Designing a minibinder against dihydrolipoamide dehydrogenase

A histidine sits partway along a strand of dihydrolipoamide dehydrogenase, a polar ring among largely nonpolar neighbours. This strand, with the helices and loops around it, is the site for a 70-residue minibinder. Nothing here has been assayed: the structures and all effects on binding are a model's predictions.

Target: MQPYPFHFARQGVEYTIGKFPFAANSRAKCNNDTDGLVKVLADKHTDRLLGAHLIGPAAGELINEAALAMEYGASCEDVARVCHAHPTCSEAFREANLAAYFGKPINF

Starting binder: GLIDVTVRYIRDSSGRVRLVILRFVDLKTGEEAYYIDLAEYFEPPTEEFIEAAKSYVLREFFREVDRALQ

The predicted pose of the binder on its target:
């Protein structure tokens, strides 16, 4: 079975993945609602945010942040540079973007 | 299990689809997953595409979450 759609839709596109579990997110811990994951996919060469897959607390709210970022052509670095209020579930989205960004060669 | 999928298209002022958002709901547990992708890489989703997406969510993403919690 081919991985869904992200992989189908982007056959031939090189990408990196960043992930952050809600178990590590302070707001999710406070709310005792720690099941879930944020996964983002970034173009390997440009860092452009290509997609996001979310399960967990506030996923329906966080998808709107992803949509806004993608509509304006944001990179994972763009998202990671924005201060996200603490403690919020949105910090998990920022962390996933940071992880994808650092998955790229830094010394180029 | 049974997965319900809702597809939402986000369009620009010319009507061209820019983003596709999929919402998956596991009908047994009520657990939700969201996917958003740039639309430039595929035609509007077909029924076959949606069924492949349901299969992926059931087999991969929910299980990936379980593994991340271990």
């Amino acid at each position: 079975m081919q991985p869904y759609p992200f992989h189908f839709a982007r056959q031939g596109v090189e990408y990196t993945i960043g992930k952050f579990p809600f178990a590590a997110n302070s707001r999710a811990k406070c709310n005792n609602d720690t099941d879930g994951l944020v996964k983002v996919l970034a173009d390997k060469h440009t860092d452009r945010l290509l997609g996001a897959h979310l399960i967990g607390p506030a996923a329906g709210e966080l998808i709107n942040e992803a949509a806004l970022a993608m509509e304006y052509g944001a990179s994972c670095e763009d998202v990671a540079r924005v201060c996200h209020a603490h403690p919020t579930c949105s910090e998990a989205f920022r962390e996933a973007n940071l992880a994808a960004y650092f998955g790229k060669p830094i010394n180029f | 299990g049974l997965i319900d999928v809702t597809v939402r298209y986000i369009r620009d002022s010319s009507g061209r689809v820019r983003l596709v958002i999929l919402r998956f709901v596991d009908l047994k547990t009520g657990e939700e997953a969201y996917y958003i992708d740039l639309a430039e890489y595929f035609e509007p989703p077909t029924e076959e595409f949606i069924e492949a997406a349901k299969s992926y969510v059931l087999r991969e993403f929910f299980r990936e979450v379980d593994r991340a919690l271990q």

The binder's third strand initially pairs with the target's Leu50, Ala52 and Leu54. Every change is made in the binder, and each step is compared with the reference, the best design up to that point.

1. Binder Glu31 has no steady partner, Ala33 touches target Ile55, and Tyr35 lies against target Tyr4 and His53. What is the effect of Glu31→Met, Ala33→Asn and Tyr35→Met on binding? Prediction: favourable; modelled binding improves, and this becomes the reference. Met31 reaches target Ile55, Asn33 adds a hydrogen bond to target His53, and Met35 keeps only the histidine contact. Extra nonpolar cover for Ile55 may help, but no change is tested alone.

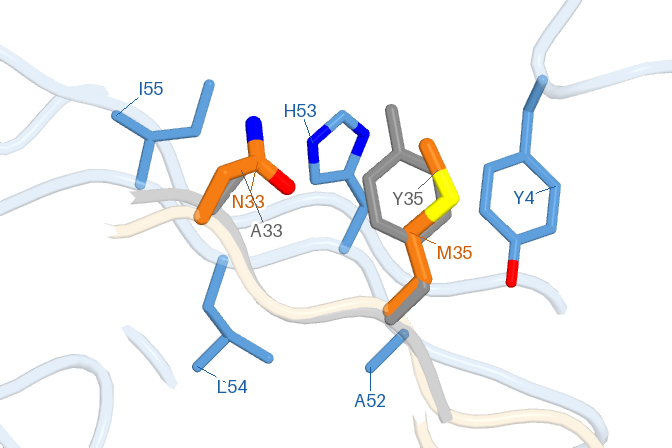
Tyr35→Met and Ala33→Asn near target Tyr4, His53 and Ile55, with old side chains gray, new ones orange and target residues blue. Throughout, dashed lines are the polar contacts of just the one model drawn; some don't hold up in repeat predictions, and the text doesn't count them.

2. Binder Asn33 hydrogen-bonds to target His53 and touches Ile55. Does the Asn33→Gly variant hold the target more tightly? Prediction: seemingly yes, and it is carried forward. Glycine only brushes the target, but binder Glu32 gains a backbone hydrogen bond with target Gly56, and binder Phe24 meets target Ile55. Removing the side chain probably lets the strands settle closer, outweighing the lost bond.

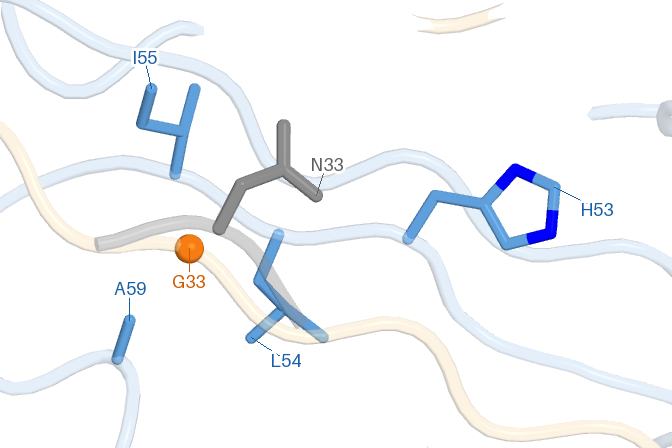
Asn33→Gly beside target His53, Leu54, Ile55 and Ala59.

3. Binder Met31 touches target Asp35 and Ile55; in the first helix, Ala52 has no steady partner and Ala53 grazes target Pro5. How do Met31→His, Ala52→Tyr and Ala53→Ser affect complex formation? Prediction: it is strongly disfavoured, so the reference stays. His31 loses target Ile55, Ser53 gains it, and Tyr52 reaches target Pro21, Gly36, Leu37 and Phe108. The binder shifts, breaking the salt bridge from its Glu40 to target Arg48. Accommodating the bulky tyrosine may cost more than its contacts return.

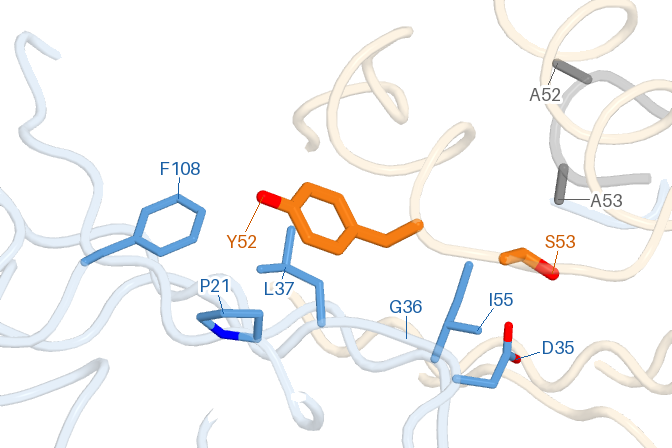
Ala52→Tyr and Ala53→Ser near target Pro21, Gly36, Leu37, Ile55 and Phe108, with the old binder laid onto the new pose.

4. Binder Met31 touches target Asp35 and Ile55, Asp37 meets target Phe6, Ala53 grazes target Pro5, and Val57 has no steady partner. Do Met31→Glu, Asp37→Tyr, Ala53→Val and Val57→Arg enhance affinity over the reference? Prediction: yes, computed affinity is enhanced, and all four are kept. Tyr37 rests against target His53 and hydrogen-bonds to it, Glu31 retains target Ile55, and Val53 and Arg57 make no lasting contact. The binder repositions, with its Ala39 and Glu40 forming backbone hydrogen bonds to target Arg10 and its Phe42 meeting target Tyr15. The gain may come from this new seating as a whole.

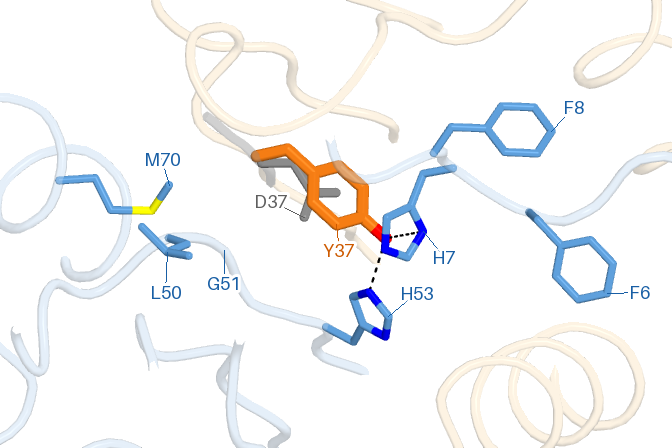
Asp37→Tyr among target Phe6, His7, Phe8 and His53.

5. Binder Ile36 nestles among target Ala52, Ile63, Ala66, Ala67 and Met70. Binder Ala39 bonds through backbone to target Arg10, Glu43 touches target Phe8 and salt-bridges Arg10, and Phe62 meets target Ile55. Do Ile36→Leu, Ala39→Tyr, Glu43→Ala and Phe62→His favour binding or disfavour it? Prediction: they disfavour it and are dropped. Tyr39 and His62 keep the old contacts, Ala43 retains only its backbone bond to target Phe8, and Leu36 stops fitting against target Ala52, though their backbones stay paired. A poorer pocket fit and a more polar ring beside Ile55 are plausible causes.

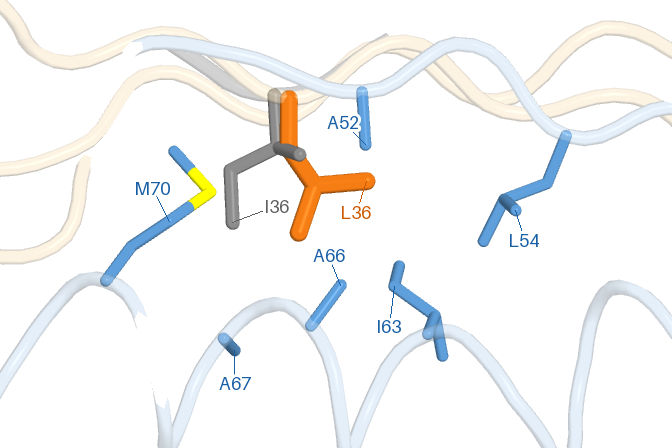
Ile36→Leu among target Ala52, Ile63, Ala66, Ala67 and Met70.

6. Binder Phe42 touches target Ala9, Tyr15, Leu41 and Leu50; Phe49 covers target Tyr4, Pro5 and Phe6; and Leu69 meets target Tyr15, Ile17, Lys39 and Leu41. Are Phe42→Tyr, Phe49→Met and Leu69→Glu favourable or unfavourable for binding? Prediction: neither; they look neutral and are not kept. Tyr42 moves to target Pro5 and Phe6, Met49 loses Phe6, and Glu69 forms a salt bridge with target Lys39 and a backbone hydrogen bond to Tyr15. These polar gains may offset lost nonpolar contacts and loop hydrogen bonds.

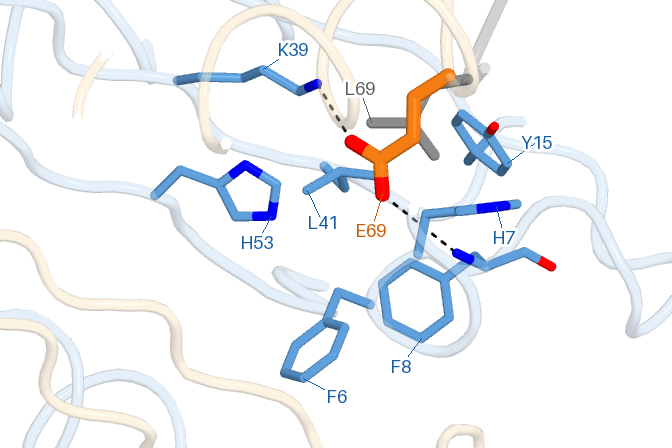
Leu69→Glu near target Tyr15, Lys39 and Leu41.

7. Binder Tyr34 lies against target Leu54, Ala59, Gly60 and Ile63, Glu43 engages target Phe8 and Arg10, and Ala68 touches target Phe6. What is the effect of Tyr34→Trp, Glu43→Leu and Ala68→Ser on binding? Prediction: neutral; modelled binding is unaltered, as is the reference. Trp34 keeps the backbone pairing and the contacts with the target helix, suggesting room for either ring. Leu43 touches target Arg10 without a salt bridge, and Ser68 leaves target Phe6.

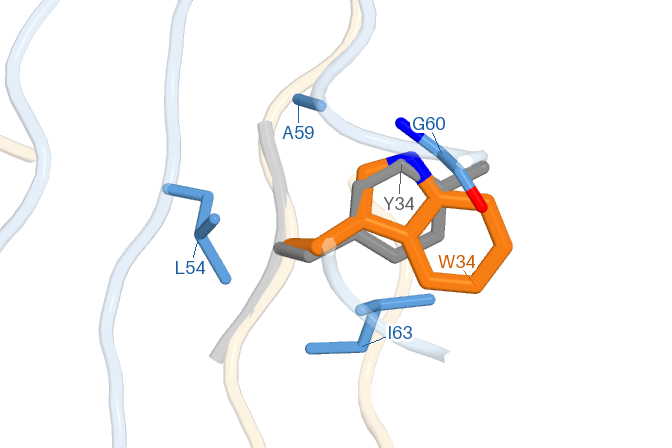
Tyr34→Trp against target Leu54, Ala59, Gly60 and Ile63.

8. Binder Arg18, on the second strand, salt-bridges target Glu71 and hydrogen-bonds to its backbone, but lies near the similarly charged target Arg48. Does the Arg18→Lys variant hold on more tightly? Prediction: seemingly not; its grip stays similar, and arginine remains. Lysine preserves both links to Glu71, as suits another long, positive side chain. Escaping Arg48 brings no evident benefit.

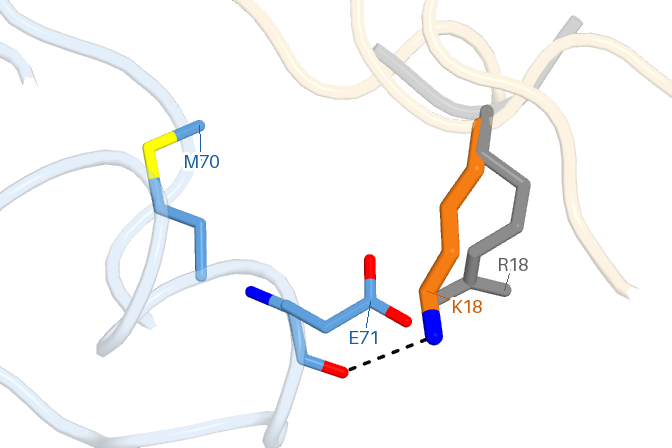
Arg18→Lys beside target Met70 and Glu71.

9. Binder Ile21, also on the second strand, only grazes target Ile63. How does Ile21→Ala affect complex formation? Prediction: it is unaffected, and the change is not kept. Alanine grazes the same residue, while binder Ile36 loses touch with target Ala66. Position 21 seems too peripheral for its size to matter much to binding.

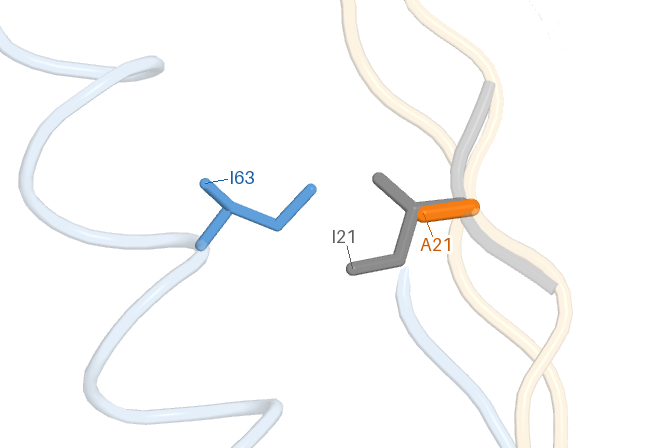
Ile21→Ala near target Ile63.

10. Binder Ile36 fills the pocket between the target's strand and helix; in the binder's second helix, Leu58 touches target Ile55 and Phe61 touches target Pro5. Do Ile36→Thr, Leu58→Phe and Phe61→Met enhance affinity over the reference? Prediction: no, computed affinity is diminished, and the reference stands. Thr36 loses target Ala66 and Ala67, Phe58 retains Ile55, and Met61 leaves Pro5. Salt bridges to target Arg10 and Arg48 also disappear. Threonine is probably too small and polar for this pocket, though the other changes may contribute.

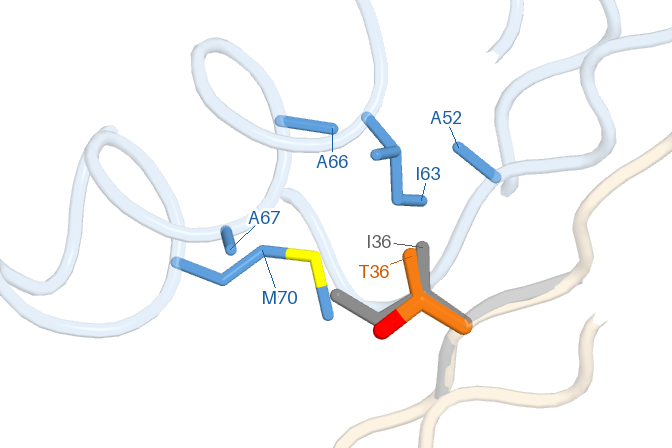
Ile36→Thr among target Ala52, Ile63, Ala66, Ala67 and Met70.

11. Binder Phe61 rests on target Pro5. Does Phe61→Trp favour binding or disfavour it? Prediction: neither, it seems, so phenylalanine stays. Tryptophan meets the same proline and finds no further partner. Either aromatic face can lie against a proline ring, and the extra area apparently goes unused.

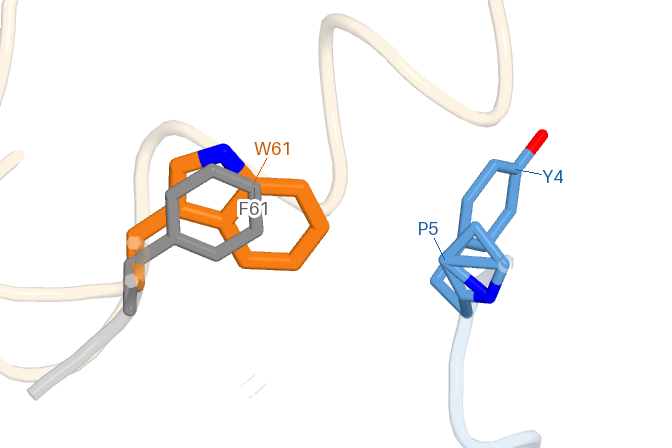
Phe61→Trp beside target Tyr4 and Pro5.

12. Binder Glu43 touches target Phe8, pairs with its backbone and salt-bridges target Arg10. Is Glu43→Met favourable or unfavourable for binding? Prediction: neither; it looks neutral and is not adopted. Methionine keeps the backbone bond and lies along Arg10. Its own salt bridge is gone, as is that from binder Glu40 to target Arg48, suggesting that these charge pairs contribute little.

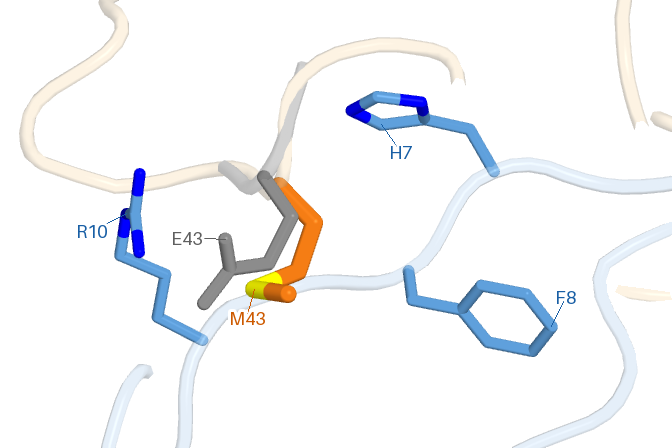
Glu43→Met near target His7, Phe8 and Arg10.

13. Binder Leu38 pairs with target Leu50 and touches it, Arg48 and Met70; binder Glu48 and Val53 have no steady partners. What is the effect of Leu38→Ile, Glu48→Ala and Val53→Ile on binding? Prediction: neutral; modelled binding is unaltered, and the reference stays. Ile38 loses target Arg48 but keeps the pairing and both nonpolar partners, probably the more important contacts. The other two positions remain out of reach.

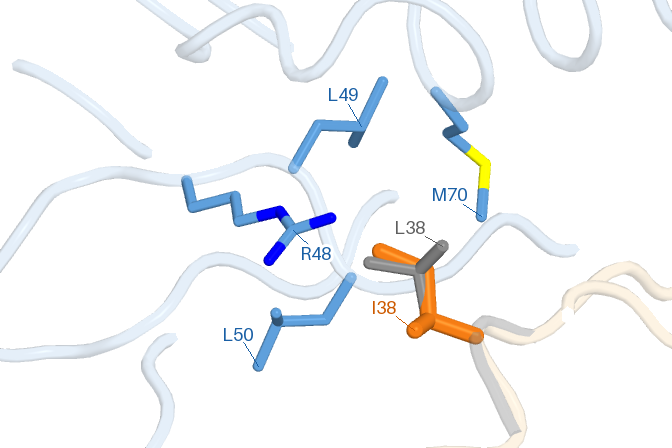
Leu38→Ile near target Arg48, Leu50 and Met70.

14. Binder Pro44 grazes target Arg10, Leu58 and Phe62 lie against target Ile55, and Ala68 touches target Phe6. Does the variant with Pro44→Ala, Leu58→Glu, Phe62→Ile and Ala68→Lys hold on more tightly? Prediction: seemingly not; its grip loosens, and it is discarded. Ala44 and Glu58 make no lasting contact, Ile62 retains target Ile55, and Lys68 merely brushes target Phe6. Binder Arg59 also leaves target Asp35. Putting charges where nonpolar residues met nonpolar partners is a likely cost.

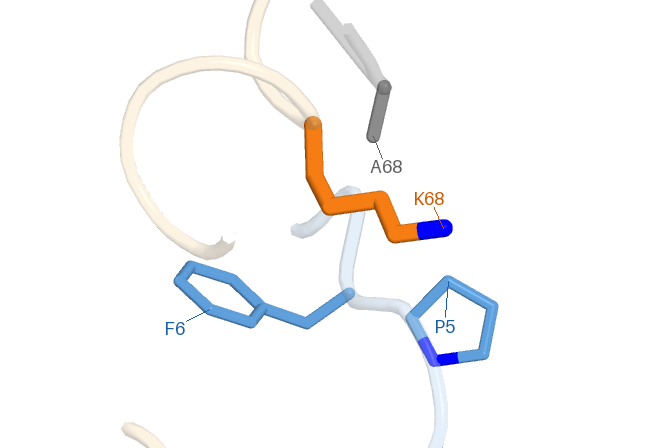
Ala68→Lys beside target Pro5 and Phe6.

15. Binder Gly33 skims target Leu54 and Ile55, Met35 and Tyr37 engage target His53, and Phe49 covers target Tyr4, Pro5 and Phe6. How do Gly33→Asn, Met35→Tyr, Tyr37→Asp and Phe49→Tyr affect complex formation? Prediction: it is strongly disfavoured, and none is kept. Asn33 touches target Ile55, Tyr35 adds target Phe6 and His7, Asp37 trades target His53 for His7, and Tyr49 adds target Phe8. These gains do not explain the drop. Asn33 is a suspect, since it reverses step 2 and may crowd the paired strands.

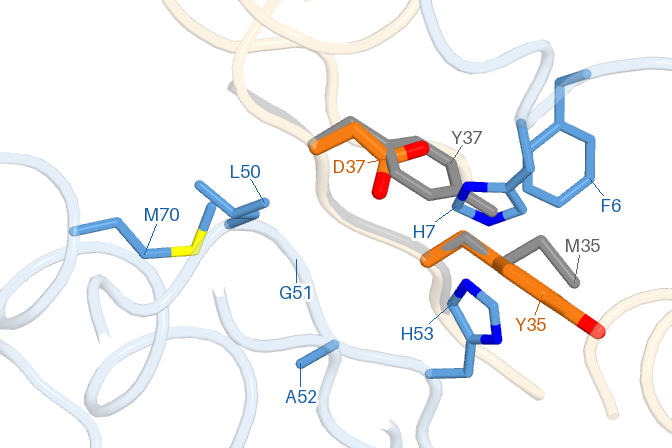
Tyr37→Asp and Met35→Tyr near target Phe6, His7 and His53.

16. Binder Met35 and Tyr37 both touch target His53, the tyrosine also hydrogen-bonding to it, while binder Ser55 has no steady partner. Do Met35→Phe, Tyr37→Asp and Ser55→Arg enhance affinity over the reference? Prediction: no, computed affinity is comparable, and the reference stands. Phe35 spans target His7 and His53, Asp37 hydrogen-bonds to His7, and Arg55 stays clear. One histidine can apparently replace the other as a partner, so Asp37 alone is unlikely to explain step 15.

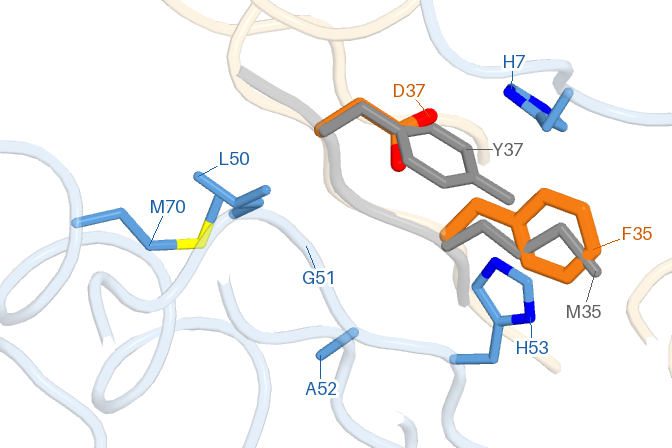
Tyr37→Asp and Met35→Phe near target His7 and His53.

17. Binder Glu32 skims the target around Ile55, Tyr41 pairs with target Arg10 and touches Val13 and Leu50, and Phe61 rests on target Pro5. Do Glu32→Asp, Tyr41→Trp and Phe61→Tyr favour binding or disfavour it? Prediction: neither, it seems, and they are not kept. Trp41 preserves the old contacts and adds target Arg48, while Asp32 and Tyr61 scarcely reach the target. Salt bridges to target Arg10 and Arg48 vanish, again suggesting they are dispensable.

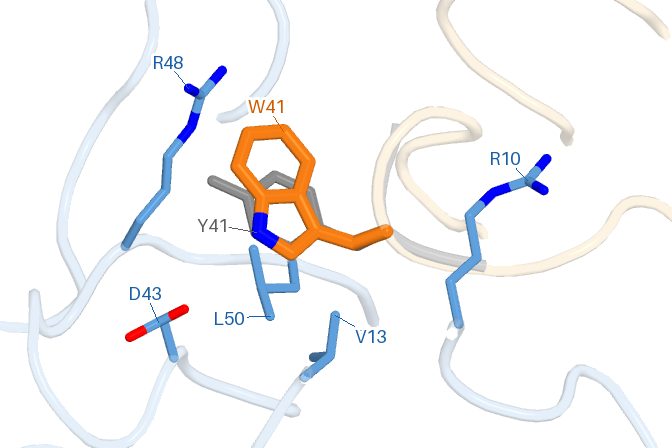
Tyr41→Trp among target Arg10, Val13, Arg48 and Leu50.

18. Binder Glu40 has a backbone bond to target Arg10 and a salt bridge to Arg48. Binder Phe49 covers target Tyr4, Pro5 and Phe6, Tyr56 has no steady partner, and Val65 grazes target Pro5, Lys39 and His53. Are Glu40→Tyr, Phe49→Ile, Tyr56→His and Val65→Phe favourable or unfavourable for binding? Prediction: unfavourable, so the reference stays. Tyr40 loses both links, Ile49 leaves target Tyr4, and His56 stays clear. Phe65 presses against target Phe6, His7 and His53, and its bulk may unsettle the interface, as binder Leu19 loses target Met70.

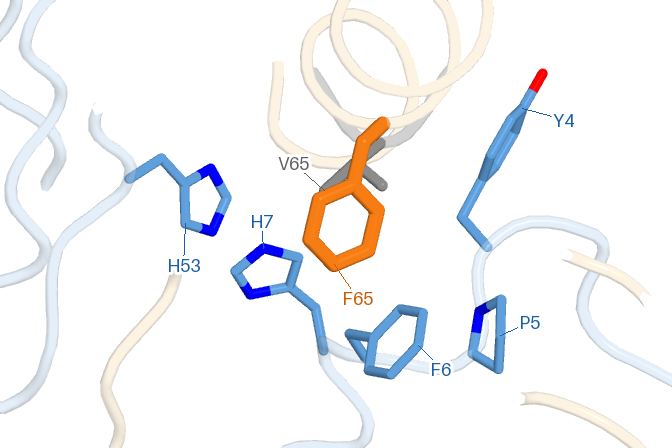
Val65→Phe among target Pro5, Phe6, His7 and His53.

19. Binder Arg18 salt-bridges target Glu71, Met35 touches target His53, and Phe49 covers target Tyr4, Pro5 and Phe6. What is the effect of Arg18→Glu, Met35→Leu and Phe49→Ala on binding? Prediction: neutral; modelled binding is unaltered, and the reference stays. Glu18 faces the like charge of target Glu71, Leu35 adds target Phe6, and Ala49 loses target Pro5. Binder Phe24 and Pro45 also close on Phe6, perhaps compensating for the missing ring and salt bridge.

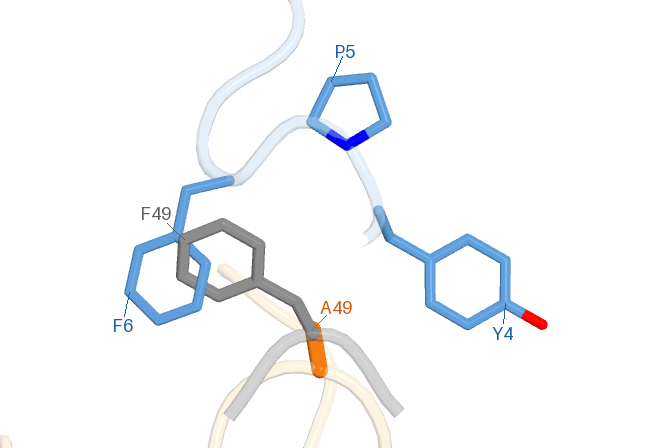
Phe49→Ala beside target Tyr4, Pro5 and Phe6.

The best design overall comes from step 4. It differs from the start by Ala33→Gly, Tyr35→Met, Asp37→Tyr, Ala53→Val and Val57→Arg, and is predicted to bind far better, with a confidently modelled interface.

Final binder: GLIDVTVRYIRDSSGRVRLVILRFVDLKTGEEGYMIYLAEYFEPPTEEFIEAVKSYRLREFFREVDRALQ

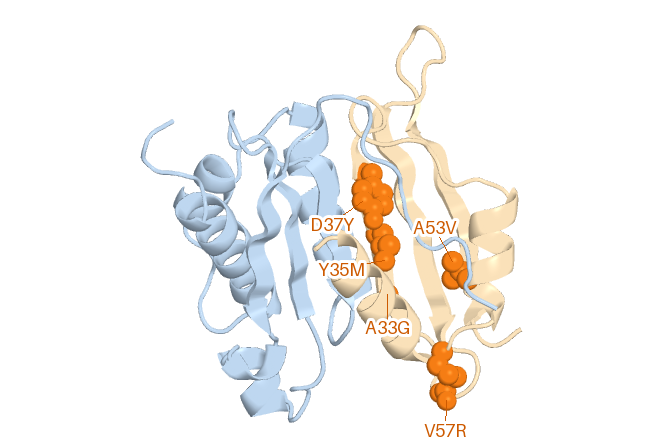
The whole final complex, target pale blue and binder pale orange, with side chains that differ from the start as orange spheres.

The predictions favour a binder strand whose positions 34, 36 and 38 pair with target Leu54, Ala52 and Leu50. They favour an aromatic ring at 34, isoleucine at 36 in the pocket by target Ile63 and Met70, and leucine or isoleucine at 38. Glycine beats asparagine at binder position 33, the only improvement isolated to one change. Binder Met35 and Tyr37 suit target His53, although phenylalanine and aspartate together appear to serve as well.

Around this core, the predictions favour backbone hydrogen bonds from binder loop 39–43 to target Phe8 and Arg10, and nonpolar side chains at binder 58 and 62 over target Ile55. Binder positions 18, 21, 43 and 49 look tolerant, and the salt bridges seem to matter little. On the weaker evidence of combined changes, the predictions discourage replacing binder Ile36, putting polar residues at 58 or 62, and adding bulky rings at 52 or 65, even when those rings make new contacts.